The binder covers a patch of the target where a helix leads through a loop into a strand, a surface that mixes charged and nonpolar side chains. The target is a flavodoxin-like domain-containing protein from Pseudoramibacter alactolyticus, and the binder is a nanobody.

Target sequence: MSVIALYISSVTGNTRQVADAIRKDLFPAYEVIVCDSRSPAAYPKADLCLLCFWCRRATLDPNSQKVLHLYRRQPFLAIGTMGGHPNSAYGERVRENVRQAVDANNRCQGIFLCRGKIPEARTEYRRALPKDHRLYLDDAGYARHLSSRSHPDAADLTHAVAFVRNALRRLDL

Starting nanobody: DVQLQASGGGSVQAGGSLRLSCVASQNISRMNLIGWYRQVPGSQRERVALIQGDMIYYAGSVEGRFTISRDNAKNSIYLQMNNLKPEDSAVYYCRAYLRDFYWGQGTQVTVSS

Folding the sequences together gives this model.
């Protein structure tokens, strides 16, 4: 029976929602070991690692990056949440950066991105900045933040589960 | 290291009950996966019942007859086996994950017709 290590790095709950949908779908066909990326005391031997991350500065969050240093030549799936649109130029940059980060010491088997809710406090903070500040949130950015509020939605979760199932089939796991 | 000590096996007539216990040497409240497997001679070990987070699994052949439970205060995992059938005869093993996978020593269950 295949062993899957499910690493979760989540601050506002977006990544945890996606990871939980995947975990529930994998049970009981797989032995799933849930790992908190913030507290890596010991690391399971696994046939596949699922790295559930949130996007920071167009790449993996720092705790998810640390997980990659604990393994070598390990098959990984990267499953990320982001505030912006996954099928945008920014989303493609995230995919390339994440692939490079995983492939540095491990084996990237695929990358999935979906939207997550941008916290209201972050919207308020950026909207209040001076208009010449690099983080100022203009009207287009504000609309993007508002449209994030319903994410991850049921379709996002369904797509994340399908992505993992398809990868497991391809890997013969 | 985690040590798992299984007990409670024995011989019983069909329709009878047994309760298996597995005592862990470390705190089971932190274990990602705990459960029971069984093995008939010449076969691979098969899953009987598992706890994984908030989810519980039972093999179809035992569902409704077997109940897995845990007592975190006693670092113990239980398998209550009711309405036992000759097909339930096997060596039963507990398994747990805490930083690595561990197996308990087997306990024999024999159900006679």
């Amino acid at each position: 029976m295949s062993v899957i290590a499910l690493y979760i790095s989540s601050v506002t709950g977006n990544t945890r929602q996606v990871a939980d949908a995947i975990r529930k779908d994998l049970f009981p066909a797989y032995e799933v070991i849930v790992c908190d990326s913030r507290s890596p005391a010991a690391y399971p031997k696994a046939d596949l690692c699922l790295l559930c991350f949130w996007c920071r500065r167009a790449t993996l969050d720092p705790n998810s990056q640390k997980v990659l240093h604990l393994y070598r030549r390990q098959p990984f799936l990267a499953i990320g949440t982001m505030g912006g649109h996954p099928n945008s130029a920014y989303g493609e940059r995230v995919r390339e950066n994440v692939r490079q980060a995983v492939d540095a010491n491990n084996r990237c088997q695929g990358i999935f991105l979906c939207r997550g809710k941008i916290p209201e406090a972050r919207t308020e903070y950026r909207r209040a900045l001076p208009k010449d500040h690099r983080l100022y949130l203009d009207d287009a950015g504000y609309a993007r933040h508002l449209s994030s509020r319903s994410h991850p939605d049921a379709a996002d979760l369904t797509h994340a589960v399908a992505f993992v199932r398809n990868a497991l089939r391809r890997l013969d796991l | 290291d985690v040590q798992l000590q299984a007990s409670g096996g024995g011989s019983v007539q069909a329709g009878g009950s047994l309760r298996l216990s597995c005592v862990a040497s470390q705190n089971i409240s932190r274990m990602n996966l705990i459960g029971w497997y069984r093995q008939v001679p010449g076969s691979q070990r098969e899953r009987v019942a598992l706890i994984q987070g908030d989810m519980i699994y039972y093999a179809g052949s035992v569902e409704g007859r077997f109940t897995i439970s845990r007592d975190n205060a006693k670092n113990s995992i239980y398998l209550q086996m009711n309405n036992l059938k000759p097909e339930d005869s096997a060596v039963y093993y507990c398994r747990a994950y805490l930083r690595d996978f561990y197996w308990g020593q087997g306990t024999q269950v024999t159900v006679s017709s």

All structures and binding effects here are computed, not measured. Numbering runs sequentially along each chain rather than by an antibody scheme. Each mutant is made from the running best, initially the starting design, and compared with it.

The starting design has no reliable pose, so the contacts of its CDR3 residue Arg95 are unknown. Is R95L predicted to harm or help the complex?

Result: Harmful. The pose stays uncertain, and no contact explains the loss.

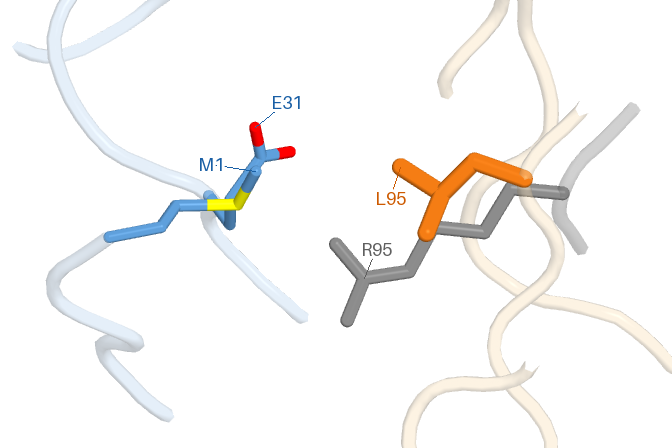
R95L with target Met1 and Glu31, showing the old side chain in gray, the new one in orange and target residues in blue. Here and below, any dashes link polar atoms that lie close in one sampled model; the text counts only contacts that most of the models share.

Binder Gln52, in CDR2, also has no assignable partners. Can you tell whether Q52F affects predicted binding?

Result: It seems to: binding weakens. The aromatic ring may be too bulky, though no dependable pose confirms this.

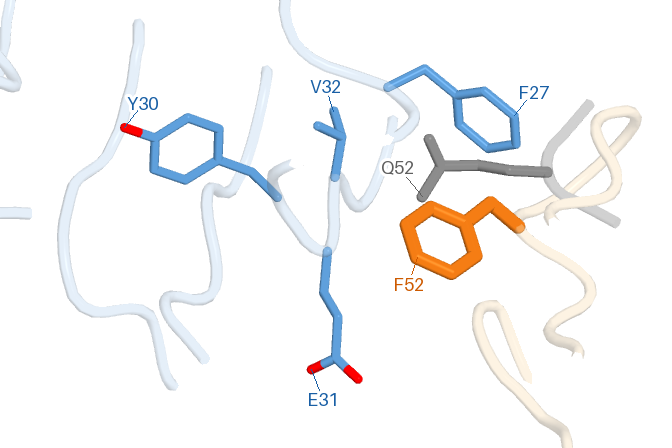
Q52F with target Phe27, Tyr30, Glu31 and Val32.

Y97E puts an acid in place of a CDR3 aromatic whose contacts are unresolved. Is this mutant predicted to bind more strongly?

Result: No, it appears to bind more weakly. Its placement remains unclear, as does the cause.

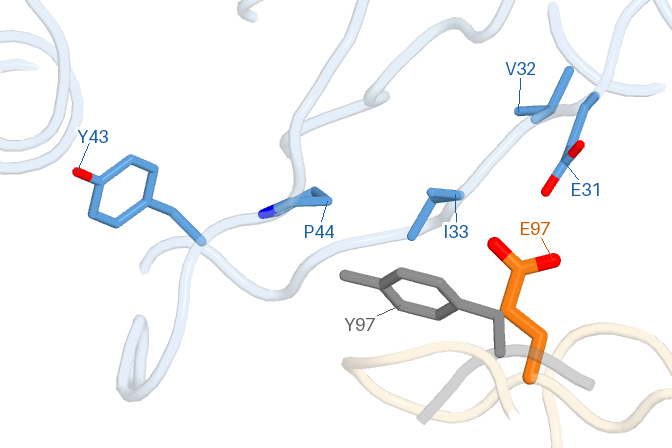
Y97E with target Glu31, Val32, Ile33, Tyr43 and Pro44.

Binder Ile56, in CDR2, has no established contacts. Does I56R bring stronger predicted binding than the running best?

Result: No, binding roughly matches it. The added charge does not settle the pose, and isoleucine stays.

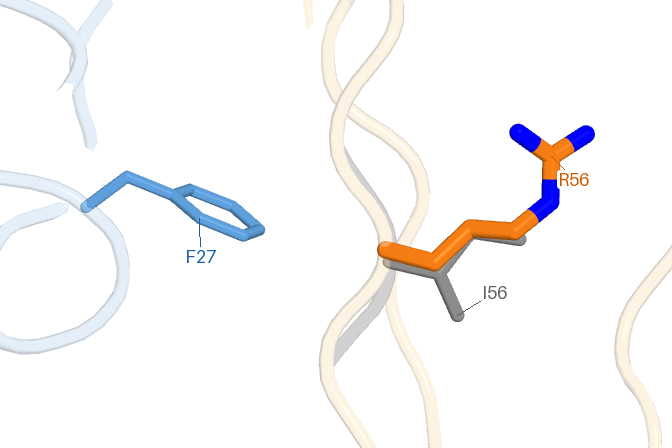
I56R with target Phe27.

R95E reverses the charge of binder Arg95, whose partners are still unknown. Does it reduce predicted affinity?

Result: Yes, it does, again without a trustworthy pose. Since leucine also loses ground, arginine's positive charge or reach may matter.

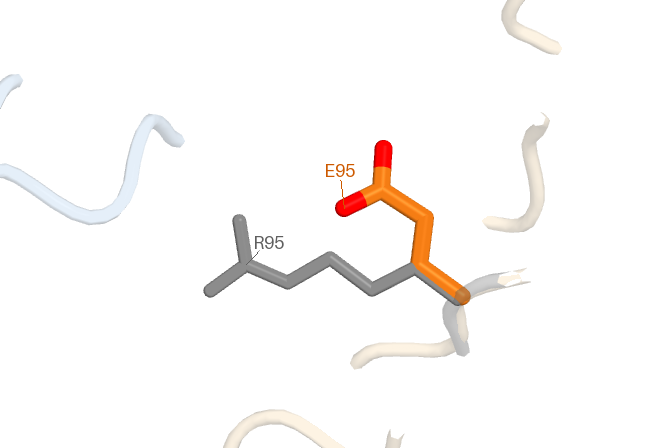
R95E, with the old binder laid onto the new pose and no target residue close enough to draw.

I56F gives the binder's unplaced Ile56 an aromatic side chain. Is that harmful or helpful to the modelled complex?

Result: Neither; it is roughly neutral and is not kept. The pose remains doubtful, and neither charge nor a ring makes much difference here.

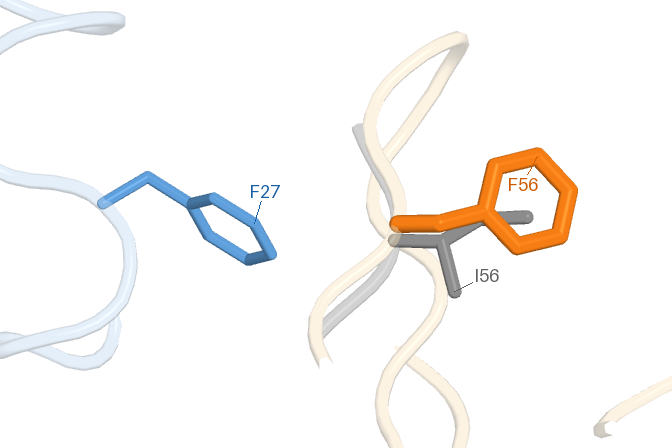
I56F with target Phe27.

Q52R puts a longer, positive side chain at binder Gln52, still without defined contacts. Does it affect predicted binding?

Result: It seems to: binding weakens. No reliable pose emerges, but arginine and phenylalanine are both larger than glutamine, which suggests a size limit.

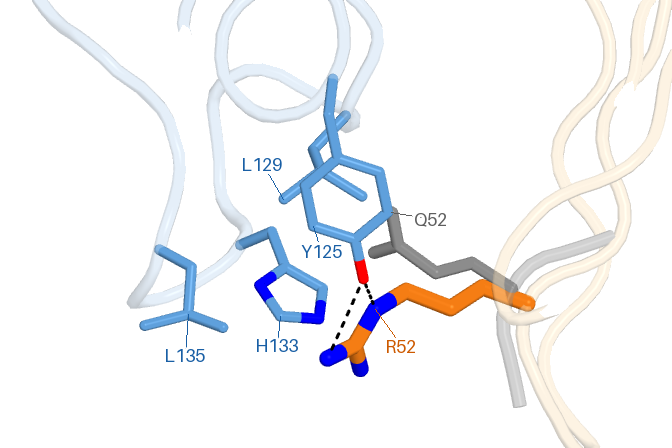
Q52R with target Tyr125, Leu129, His133 and Leu135, the old binder laid onto the new pose.

Q52N keeps the amide of that same glutamine but shortens it by one carbon. Is this mutant predicted to bind more strongly?

Result: Yes, it appears to, and it becomes the running best. A credible pose emerges, with binder Asn52 resting against target Phe27 and hydrogen-bonding to the backbone of target Val32. The shorter side chain probably lets CDR2 sit closer.

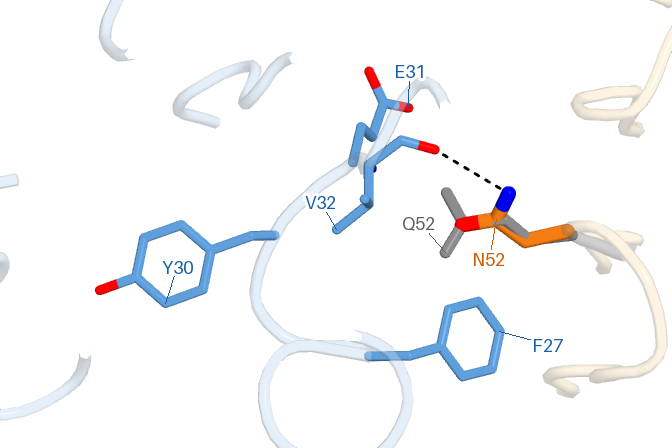
Q52N with target Phe27, Tyr30, Glu31 and Val32.

In this pose, CDR2 Met55 lies against target Arg23, Lys24 and Phe27. Does M55D bring stronger predicted binding?

Result: No, binding weakens greatly, and the pose becomes uncertain. Despite the positive charges nearby, this site probably wants nonpolar contact with the ring and the carbon stems of arginine and lysine, which aspartate supplies poorly.

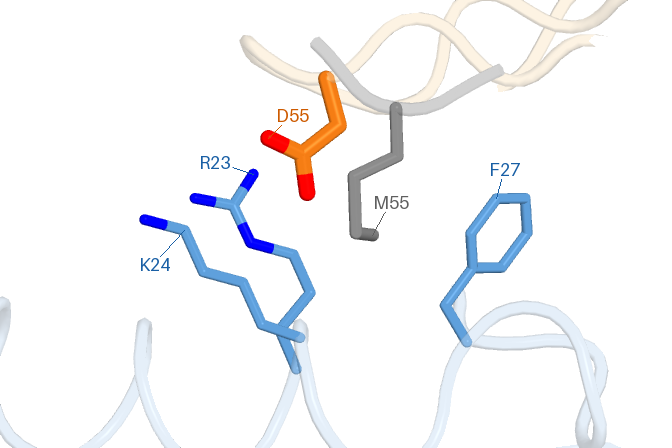
M55D with target Arg23, Lys24 and Phe27.

Next door in CDR2, Asp54 forms a salt bridge with target Arg23. Does D54S reduce predicted affinity?

Result: Yes, sharply, and the binder no longer has a clear placement. Losing the negative charge likely removes an attraction to the target's basic helix residues.

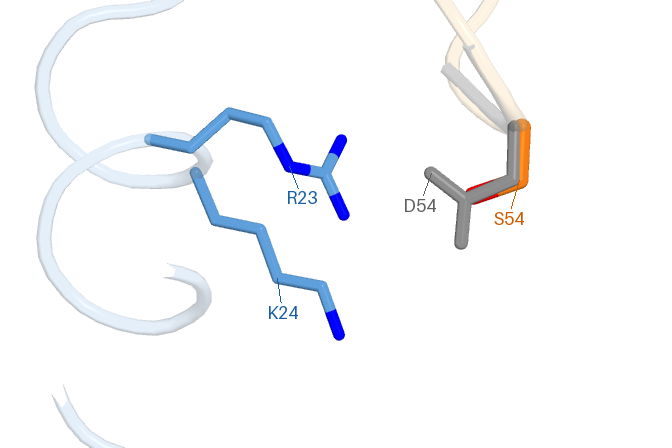
D54S with target Arg23 and Lys24, the mutant laid onto the earlier design's pose.

Binder Asn52 touches target Phe27 and bonds to the backbone of target Val32. Is N52S predicted to be harmful or helpful?

Result: Helpful, and it is carried forward. Serine keeps both contacts. Binder Asn32 gains a hydrogen bond to the backbone of target Val34, binder Leu33 meets target Ile33, and binder Arg99 shifts from target Ala42 to Tyr43. A still smaller residue may let neighbouring CDR1 settle against the strand.

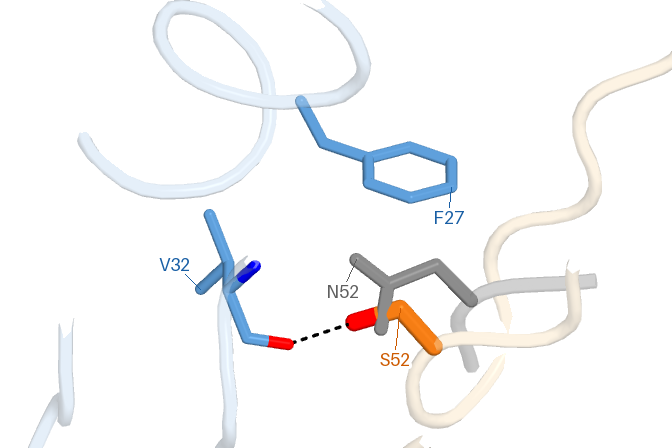
N52S with target Phe27 and Val32.

CDR2 Leu50 sits against target Phe27. Can you tell whether L50R affects modelled binding?

Result: It seems to: binding weakens greatly, leaving no dependable pose. A long, charged side chain is probably costly to bury in this nonpolar contact.

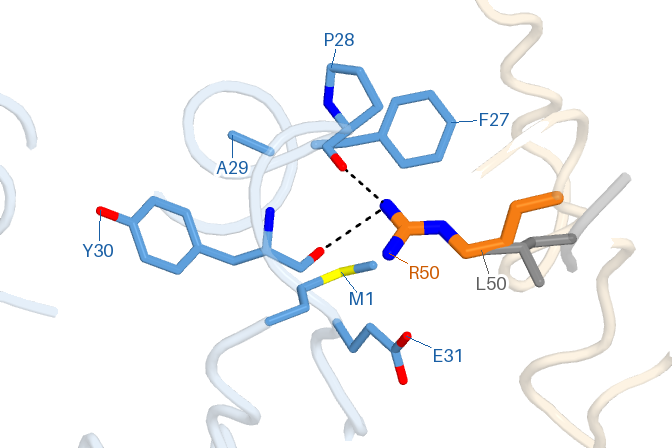
L50R with target Met1 and Phe27 through Glu31.

CDR2 Tyr57 covers target Phe27 and Pro28. Is the Y57K mutant predicted to bind more strongly?

Result: No, it appears to bind far more weakly, and its placement is unresolved. An aromatic face suits the rings of phenylalanine and proline, and flexible, charged lysine is likely a poor substitute.

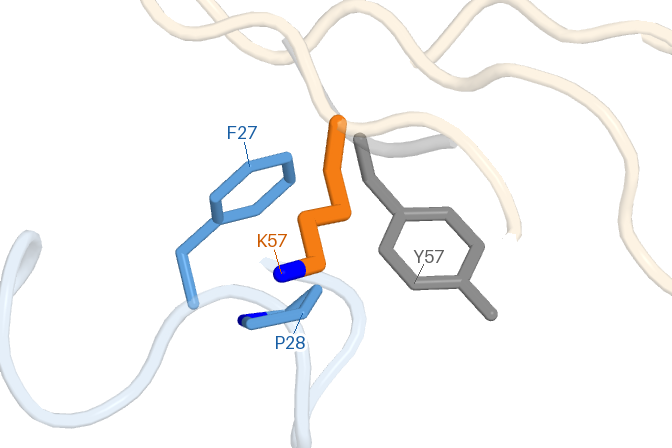
Y57K with target Phe27 and Pro28.

M55Q puts a neutral amide of similar length where binder Met55 touches target Arg23, Lys24 and Phe27. Does it bring stronger predicted binding than the running best?

Result: No, binding is much weaker and the pose unreliable. Together with the aspartate mutant, this points to polarity as the problem, rather than charge or length alone.

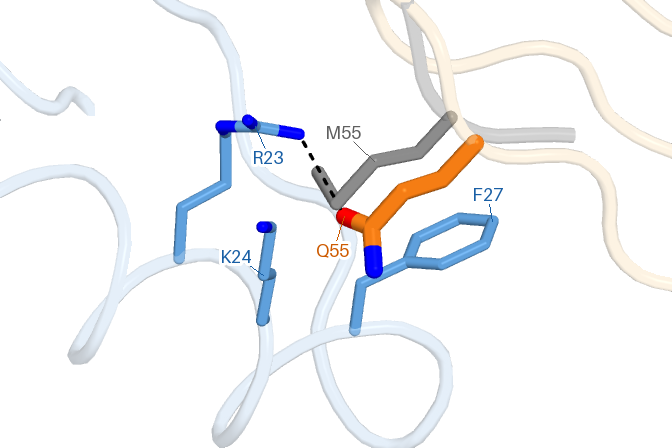
M55Q with target Arg23, Lys24 and Phe27.

CDR1 Asn32 hydrogen-bonds to the backbone of target Val34. Does N32Q reduce predicted affinity?

Result: No, it raises it greatly, giving a new running best. Glutamine keeps the bond and also presses against Val34, probably thanks to its extra reach. Binder Ser52 trades its bond to target Val32 for one to target Arg23, binder Leu33 leaves target Ile33, and binder Asp54 loses its salt bridge. That bridge therefore seems dispensable in this arrangement, although the charge may still help.

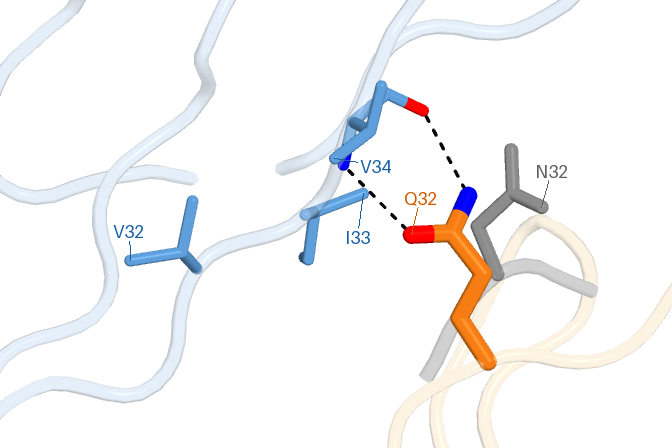
N32Q with target Val32, Ile33 and Val34.

CDR1 Leu33 now leans on target Glu31. Is L33I harmful or helpful to the predicted complex?

Result: Harmful. The isoleucine only grazes target Val32 and Ile33, perhaps because branching next to the backbone fits less well. Binder Arg47 gains contact with target Met1, and target Arg23 switches from binder Ser52 to Asp54, without making up the loss.

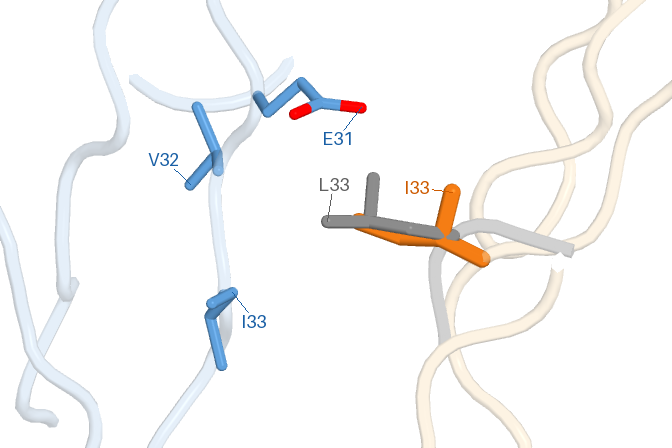
L33I with target Glu31, Val32 and Ile33.

L50Y introduces an aromatic ring where binder Leu50 meets target Phe27. Does this replacement affect predicted binding?

Result: It seems to: binding weakens. Tyrosine still touches Phe27, and binder Leu33 gains contact with target Val32, so the contacts do not explain the decline. Like arginine, tyrosine may be too large or too polar here.

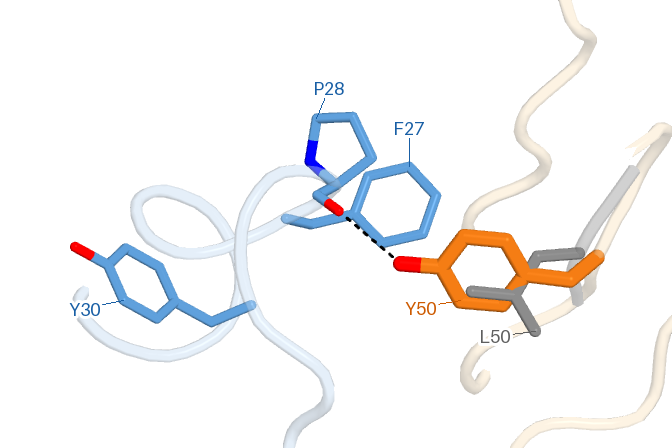
L50Y with target Phe27, Pro28 and Tyr30.

Binder Met55 still spans target Arg23, Lys24 and Phe27. Is the M55L mutant predicted to bind more strongly?

Result: No, it appears comparable, so methionine stays. Leucine touches Lys24 and Phe27 but not Arg23, which exchanges its hydrogen bond with binder Ser52 for a salt bridge with binder Asp54. Nonpolar character is probably why leucine is tolerated where aspartate and glutamine are not.

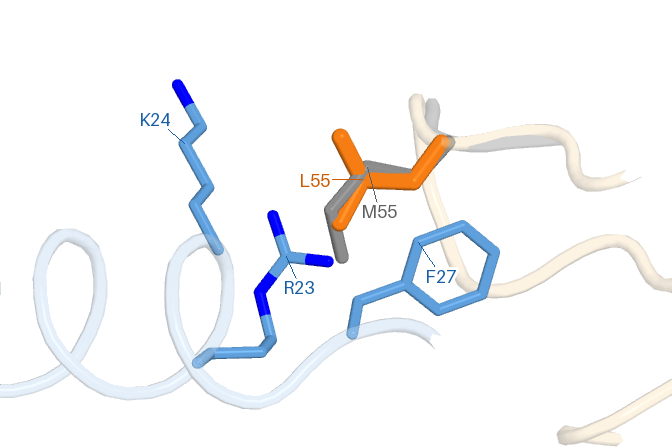
M55L with target Arg23, Lys24 and Phe27.

The best design overall carries N32Q and Q52S, the latter reached through asparagine. It is predicted to bind far better than the starting design, with a confidently modelled interface.

Final nanobody: DVQLQASGGGSVQAGGSLRLSCVASQNISRMQLIGWYRQVPGSQRERVALISGDMIYYAGSVEGRFTISRDNAKNSIYLQMNNLKPEDSAVYYCRAYLRDFYWGQGTQVTVSS

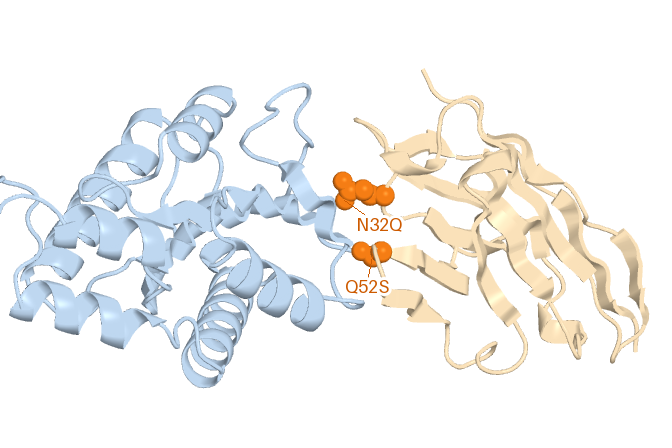
The whole final complex, with the target pale blue, the binder pale orange and the side chains changed by N32Q and Q52S as orange spheres.

The predictions favor a binder that surrounds target Phe27 with well-fitted side chains: leucine at position 50, small, polar serine at 52, methionine or leucine at 55, and tyrosine at 57, which also covers target Pro28. They also favor keeping the binder's acidic Asp54 near target Arg23.

Along the target's strand, they favor glutamine at binder position 32, long enough both to bond to target Val34 and to lie against it, and leucine over isoleucine at 33. In the final model, target Glu31 forms a salt bridge with binder Arg95, and target Ile33 meets binder Tyr97, which may explain the earlier losses at those CDR3 positions. Binder Tyr37, Arg47, Arg99 and Phe101 contact target Glu31, Pro28, Ala42 and Ile33 respectively, but no mutant tests their contribution.

For predicted binding, the replacements to avoid are large side chains at binder positions 50 and 52, polar ones at 55, charged ones in place of the rings at 57 and 97, and those that remove the negative charge at 54 or the positive charge at 95.